Researcher: The target is diacylglycerol kinase from Chitinophagaceae, possibly just one domain of it: MQTALIIHNPGAGDQEHSKQGLLQLMQSQGYDCRYFSTKKDGWEKLDADADLIVVVGGDGTVGKVIDALIHQKLHQKIPLALLPAGTANNIASALGITGDPEEIVAAWQPGLIKKFDVGLFHHKEQDSIFLEGAGFGLFPKLLIEMKKLDDKQQSADESLQTALQTLHSIVTTAKSRYCKLELDGEDHSGDYLLLEIMNTRTIGPNLVLAPQADPGDGHFDAVWIREDERNKLLEYLQHRLNREDAHPPFHSVSCRRIHLEWAGAQWHLDSALEKLQKPPVTASIELVPEMLQFLLPAKASVI

The starting minibinder is: DRYRFRDYDITLLDEWPYGDRYTFIFRVEHDGDVDFFVVRLYDSDRRARVRQFPLLGSPGDFDPAFLRYLERLARRLMR

A model of the two together, with the target as the first chain:
Amino acid sequence: MQTALIIHNPGAGDQEHSKQGLLQLMQSQGYDCRYFSTKKDGWEKLDADADLIVVVGGDGTVGKVIDALIHQKLHQKIPLALLPAGTANNIASALGITGDPEEIVAAWQPGLIKKFDVGLFHHKEQDSIFLEGAGFGLFPKLLIEMKKLDDKQQSADESLQTALQTLHSIVTTAKSRYCKLELDGEDHSGDYLLLEIMNTRTIGPNLVLAPQADPGDGHFDAVWIREDERNKLLEYLQHRLNREDAHPPFHSVSCRRIHLEWAGAQWHLDSALEKLQKPPVTASIELVPEMLQFLLPAKASVI
Amino acid sequence: DRYRFRDYDITLLDEWPYGDRYTFIFRVEHDGDVDFFVVRLYDSDRRARVRQFPLLGSPGDFDPAFLRYLERLARRLMR
């Protein structure tokens, strides 16, 4: 019998997952389970003898569990399984994990493990990790404005619509910034509205920036919009607000080593905002391959 | 690019020179544990920083002889 730790954020998303329901589901599939709420002390001390850690929550909860896993040196010993319960679930989406908890748990296959790469952001002699993306320009501004709106009652669709409207407003007035930029030793310096180093396919409220990204392929996607493409971005956002299909205007290249000097003072790592007193931001970004292990449902492995 | 020090198995995952800085990323297996190490060498000030990446741990959590070996290895690879 396999032992599973359930780490649950009961405040995530629509809050439809109960402790009792999760335990019954997991037990019905043959797991010996222990349950921990992220809202209570003690969940960070992960049982090193567990066979699986099941994270029930959104991207923020996944990040917190991963931090605990790495701190205890369990990231190469115990795989993670995700039951998406947040508004966006960008990490689960990048792994192809969709559906109801019952469908996901029933489809787990022992040994169906996806290795997951982690981003390393180096700035001022300090290293930080990111799982989804690191970025400059429009998205730090979007995150600031979305925090002011702090509407925990929105559905995923409503949250995406709010973010698209907010981004459209930001794009009409935002100033581009110069970035001295090298991607794998090649010069990409110029004036940018948006620059994102993506590990996942989506960011924020599930906005698709890097549809080909694979967090297990040893590469990022560097994604950008330059100043001269401002009107293309506005048109794209308007189509998305009208719920019309549109070709995304984002340029991308596959890369694994980034050096940059951003002429602004703000950036983000995943959902975390960072700021200096004054520009520039000088940073290096590189990848730590295969740092994490995820158990996938069989549907996620279908090509 | 595999290396061994006592019962430590060391794999170089990446090496990136940029200006006066060299960054090395190692995967290290020891006693069933896997740790990731970042070693940054700064040619201009001749300092090395070995840290278990991306943990908040300190060098004091590891065998000093291993840490010295890893720094020497990185300095050899820089040349």

Modeller: All structures and binding outcomes here come from computational prediction, not measurement.

Researcher: Binder L13, in strand 2, rests against the target's P289. What does L13Q do?

Modeller: It is predicted to be very harmful. Glutamine only grazes P289, and its polar amide is probably a poor partner for the nonpolar proline ring.

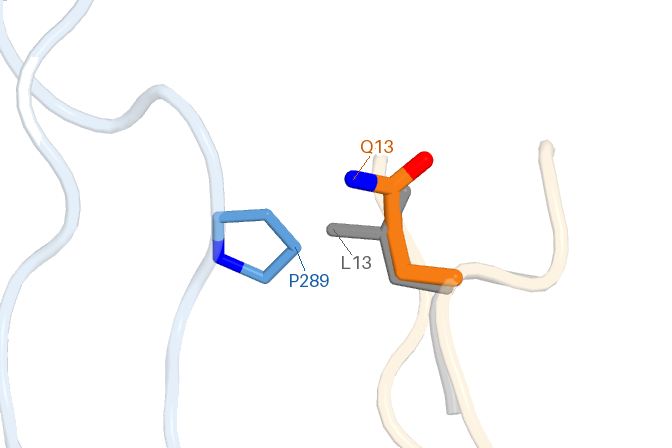
L13Q beside target P289, with the old side chain gray, the new one orange and target residues blue. Each close-up shows one of several predicted models, with close polar atoms joined by dashes; some don't hold up in repeat predictions, and the text doesn't count them.

Researcher: And L13R, replacing that same leucine on P289?

Modeller: That is also predicted to be very harmful. Arginine keeps the contact and adds a salt bridge to target E290, while binder Y18 gains contact with target E182. Those gains don't explain the result; perhaps leucine's branched, hydrophobic shape matters.

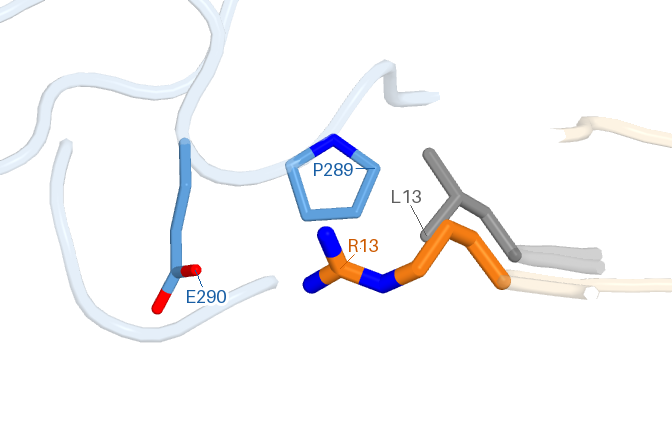
L13R with target P289 and E290.

Researcher: Binder P54, in strand 5, touches target I70 and M291. What about P54D?

Modeller: The prediction is harmless, with no real change, so the starting design remains the incumbent. Aspartate keeps I70 but loses M291, and binder Y18 picks up target E182. Proline appears dispensable here.

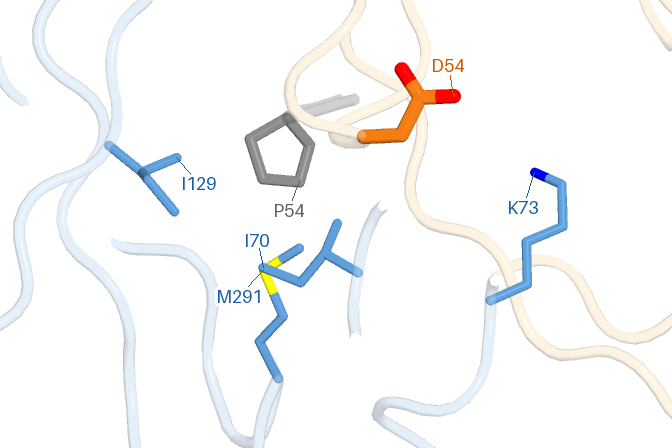
P54D with target I70, K73, I129 and M291.

Researcher: What if the leucine against target P289 is shortened, with L13A?

Modeller: This mutant is predicted to be very harmful. It has no reliable modelled placement, so its contacts are unknown. With glutamine and arginine, it suggests that the position needs both bulk and hydrophobicity.

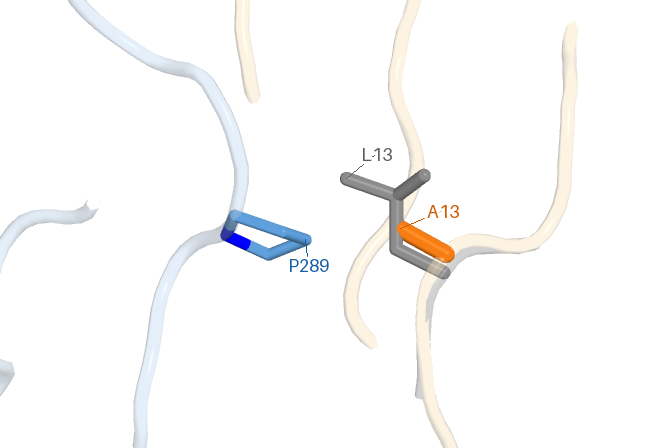
L13A with target P289.

Researcher: Binder F36, in strand 4, lies against target H75, Q76, V288 and M291. How does F36N fare?

Modeller: It is predicted to be harmful. Asparagine only brushes V288 and M291, and binder R27 loses its hydrogen bond to Q76. A small polar group probably cannot fill the ring's space.

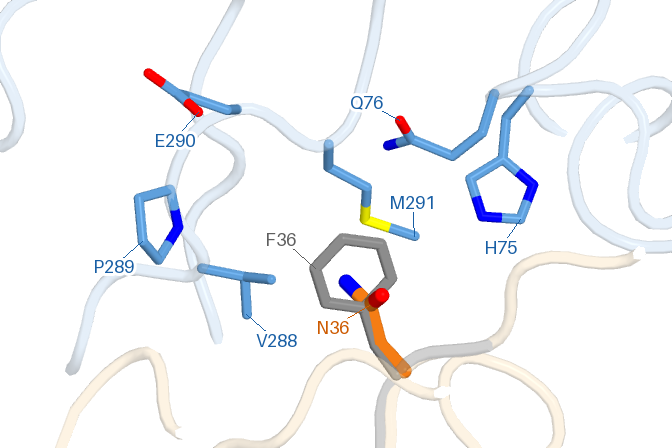
F36N with target H75, Q76, V288, P289, E290 and M291.

Researcher: In strand 2, binder W16 covers target R257, I258, H259, S284 and E286. What happens with W16E?

Modeller: It comes out as harmless in the prediction, about level with the incumbent, which stays. Glutamate touches R257 and H259 and hydrogen-bonds to the latter. That bond may offset the reduced packing, the nearby negative charges of target E182 and E286, and the loss of binder R27's bond to target Q76.

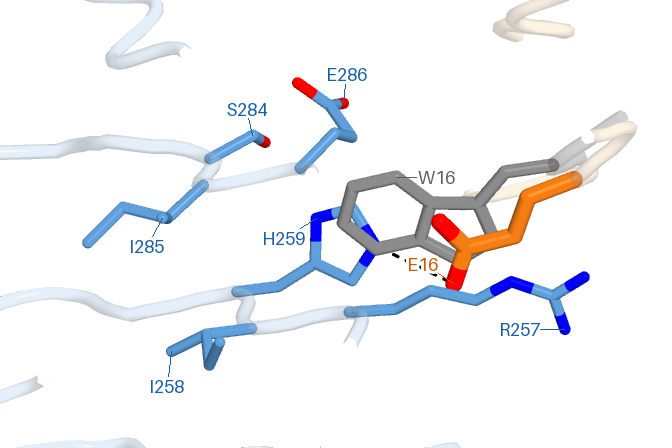
W16E with target R257, I258, H259, S284, I285 and E286.

Researcher: Binder R51, in strand 5, forms a salt bridge with target D127. And R51Y?

Modeller: A harmful change is predicted. Tyrosine touches D127 and hydrogen-bonds to it, but a neutral hydroxyl probably cannot replace a positive charge beside this acidic patch.

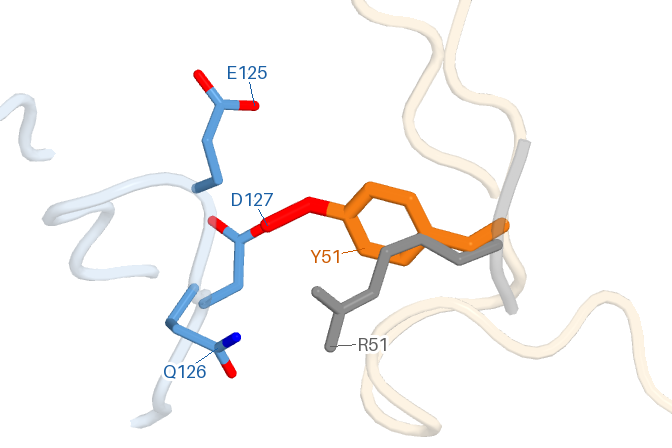
R51Y with target E125, Q126 and D127.

Researcher: Binder Y18, in strand 2, leans on target H259. What does Y18I give?

Modeller: It is predicted to be harmful. Isoleucine still touches H259, so the contacts offer little explanation. Its shorter reach or lack of a polar tip may be responsible.

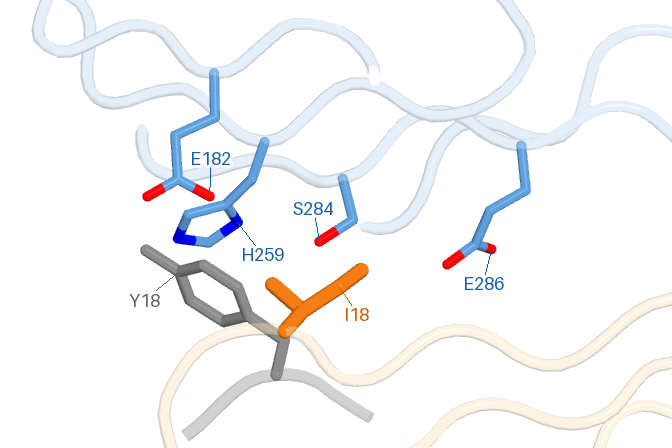
Y18I with target E182, H259, S284 and E286.

Researcher: And Y18R, in place of that tyrosine on H259?

Modeller: This one is predicted to be helpful and becomes the incumbent. Arginine keeps the packing, hydrogen-bonds to H259 and forms a salt bridge with target E182. Its long, charged side chain seems to serve both neighbours, outweighing the loss of binder R40's salt bridge to target E286.

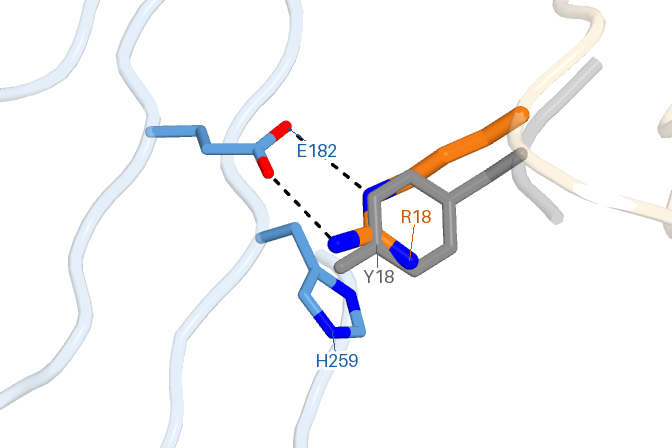
Y18R with target E182 and H259.

Researcher: Binder L56, in a loop, contacts target I70. What about L56G?

Modeller: The prediction is helpful, so it joins Y18R in the incumbent. Glycine only skims target I70 and H71, while binder I25 gains contact with target V288. Removing the side chain may let the loop and nearby strands settle better, though the contacts don't establish that.

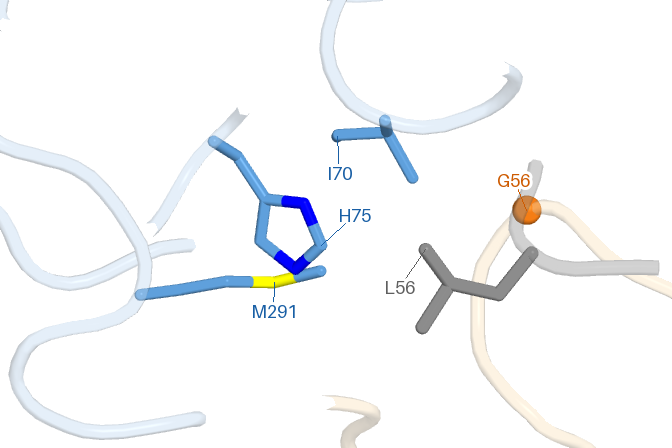
L56G with target I70, H75 and M291.

Researcher: Binder W16 now sits on target R257, I258, S284 and E286. How does W16Y compare?

Modeller: It is predicted to be very harmful. Tyrosine keeps only R257 and E286. Binder I25 loses target E286, binder Y42 loses a hydrogen bond to target E125, and binder D14 is no longer close to E286. Glutamate was tolerated in the starting design, so size alone is an unlikely explanation. Tyrosine may lose coverage without adding a compensating bond.

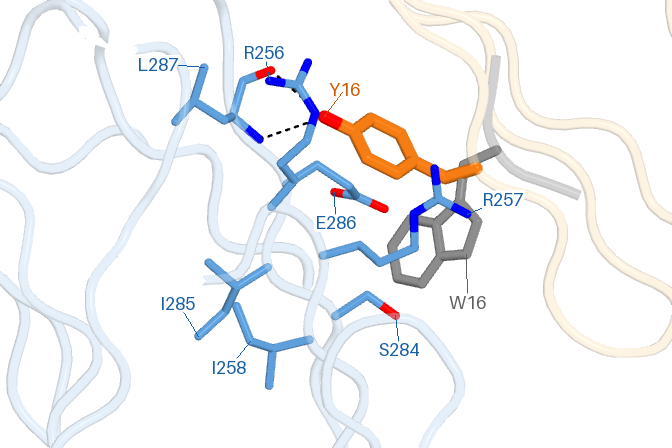
W16Y with target R256, R257, I258, S284, I285, E286 and L287.

Researcher: Binder R40, in strand 4, stacks against and hydrogen-bonds to target H122, and pairs with target D127. What does R40K do?

Modeller: The mutation is predicted to be very harmful. Lysine still touches H122, but loses the hydrogen bond and switches its salt bridge to target E286. Binder W16 and R21 both lose target S284. Arginine's broad guanidinium group can probably engage H122 and D127 together in a way a single amine cannot.

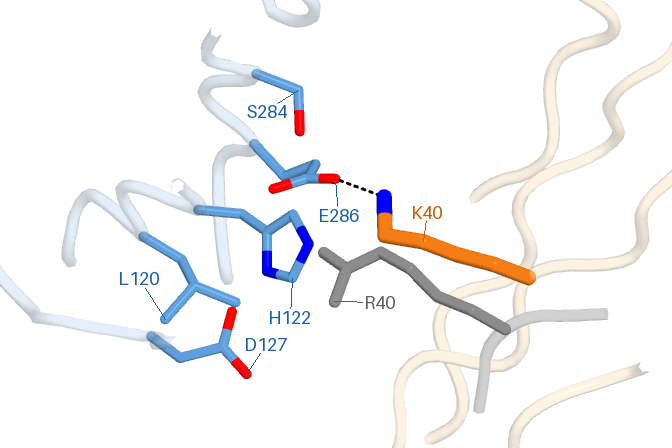
R40K with target L120, H122, D127, S284 and E286.

Researcher: Binder G57, in the loop, has no consistent target contact. What about G57H?

Modeller: It is predicted to be helpful, and the incumbent now carries it too. Histidine hydrogen-bonds to the backbone of target I70 and lies against H71 and K73. It likely gives the loop a foothold at this helix end, although binder Y42 loses its bond to target E125.

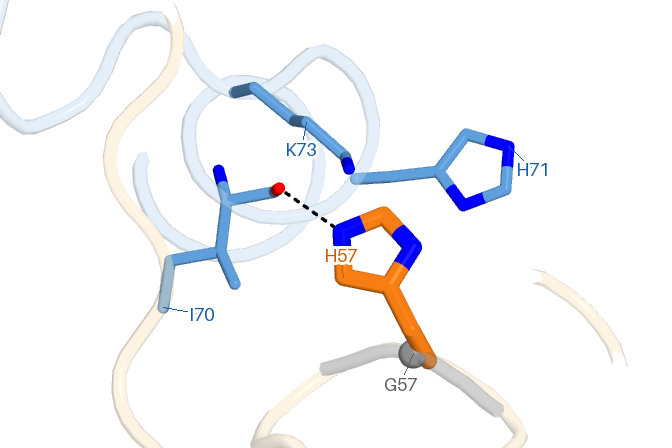
G57H with target I70, H71 and K73.

Researcher: Binder F36 still contacts target H75, Q76, V288 and M291. And F36S?

Modeller: The predicted effect is very harmful. Serine barely reaches V288. Binder R27 loses its bond to Q76, and binder L55 loses V288 and M291, while binder F53 gains target L120 and V288. As with asparagine, removing the ring seems to leave a gap and unsettle its neighbours.

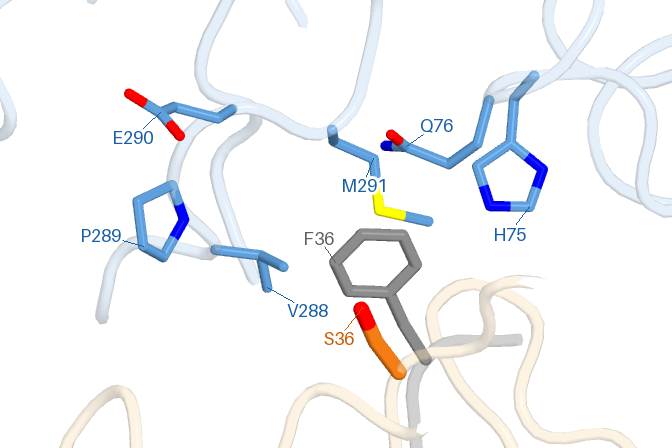
F36S with target H75, Q76, V288, P289, E290 and M291.

Researcher: Binder Y42, in strand 4, hydrogen-bonds to target H122. How does Y42K fare?

Modeller: It is predicted to be harmful. Lysine finds no lasting partner. Binder R21 loses its bond to target S284 and binder R51 its salt bridge to target E125, though binder W16 regains target H259. The rigid ring probably holds its hydroxyl in place, which a flexible lysine cannot mimic.

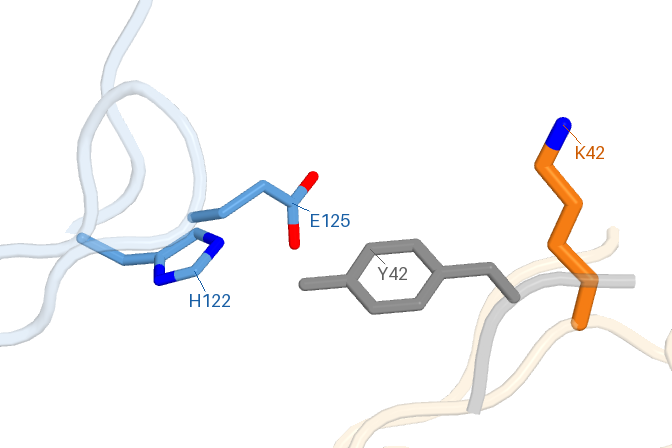
Y42K with target H122 and E125.

Researcher: Which design is best overall?

Modeller: The incumbent with Y18R, L56G and G57H, predicted to be far better than the start, with a confidently modelled interface: DRYRFRDYDITLLDEWPRGDRYTFIFRVEHDGDVDFFVVRLYDSDRRARVRQFPLGHSPGDFDPAFLRYLERLARRLMR

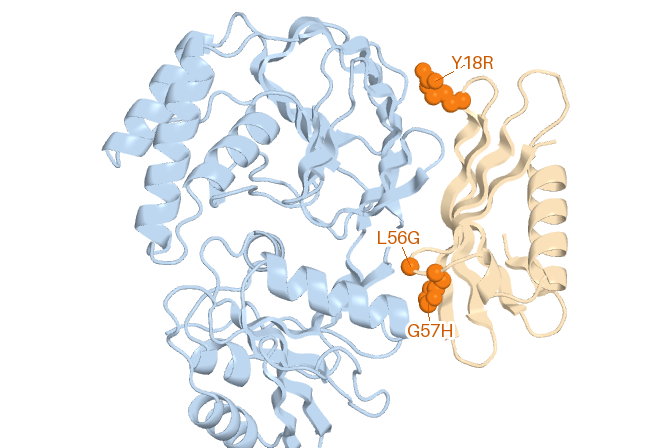
The final complex, with the target pale blue, the binder pale orange and the side chains changed from the start as orange spheres.

Researcher: What does this target want from a binder?

Modeller: The predictions favor hydrophobic anchors: leucine at binder position 13 on target P289, and phenylalanine at 36 against target H75, Q76, V288 and M291. Tryptophan suits 16, on the target strands around R257 and E286, though glutamate was tolerated in the starting design.

Around those anchors, they favor arginine at 18 for target E182 and H259, at 40 for target H122 and D127, and at 51 for the acidic patch of target E125 and D127. Tyrosine at 42 bonds to H122. In the binder's loop, they favor glycine at 56 and histidine at 57, beside target I70 and H71.

They disfavor small or polar replacements at 13, small polar ones at 36, isoleucine at 18 and tyrosine at 51. Even seemingly conservative swaps, such as W16Y and R40K, are predicted to be very harmful.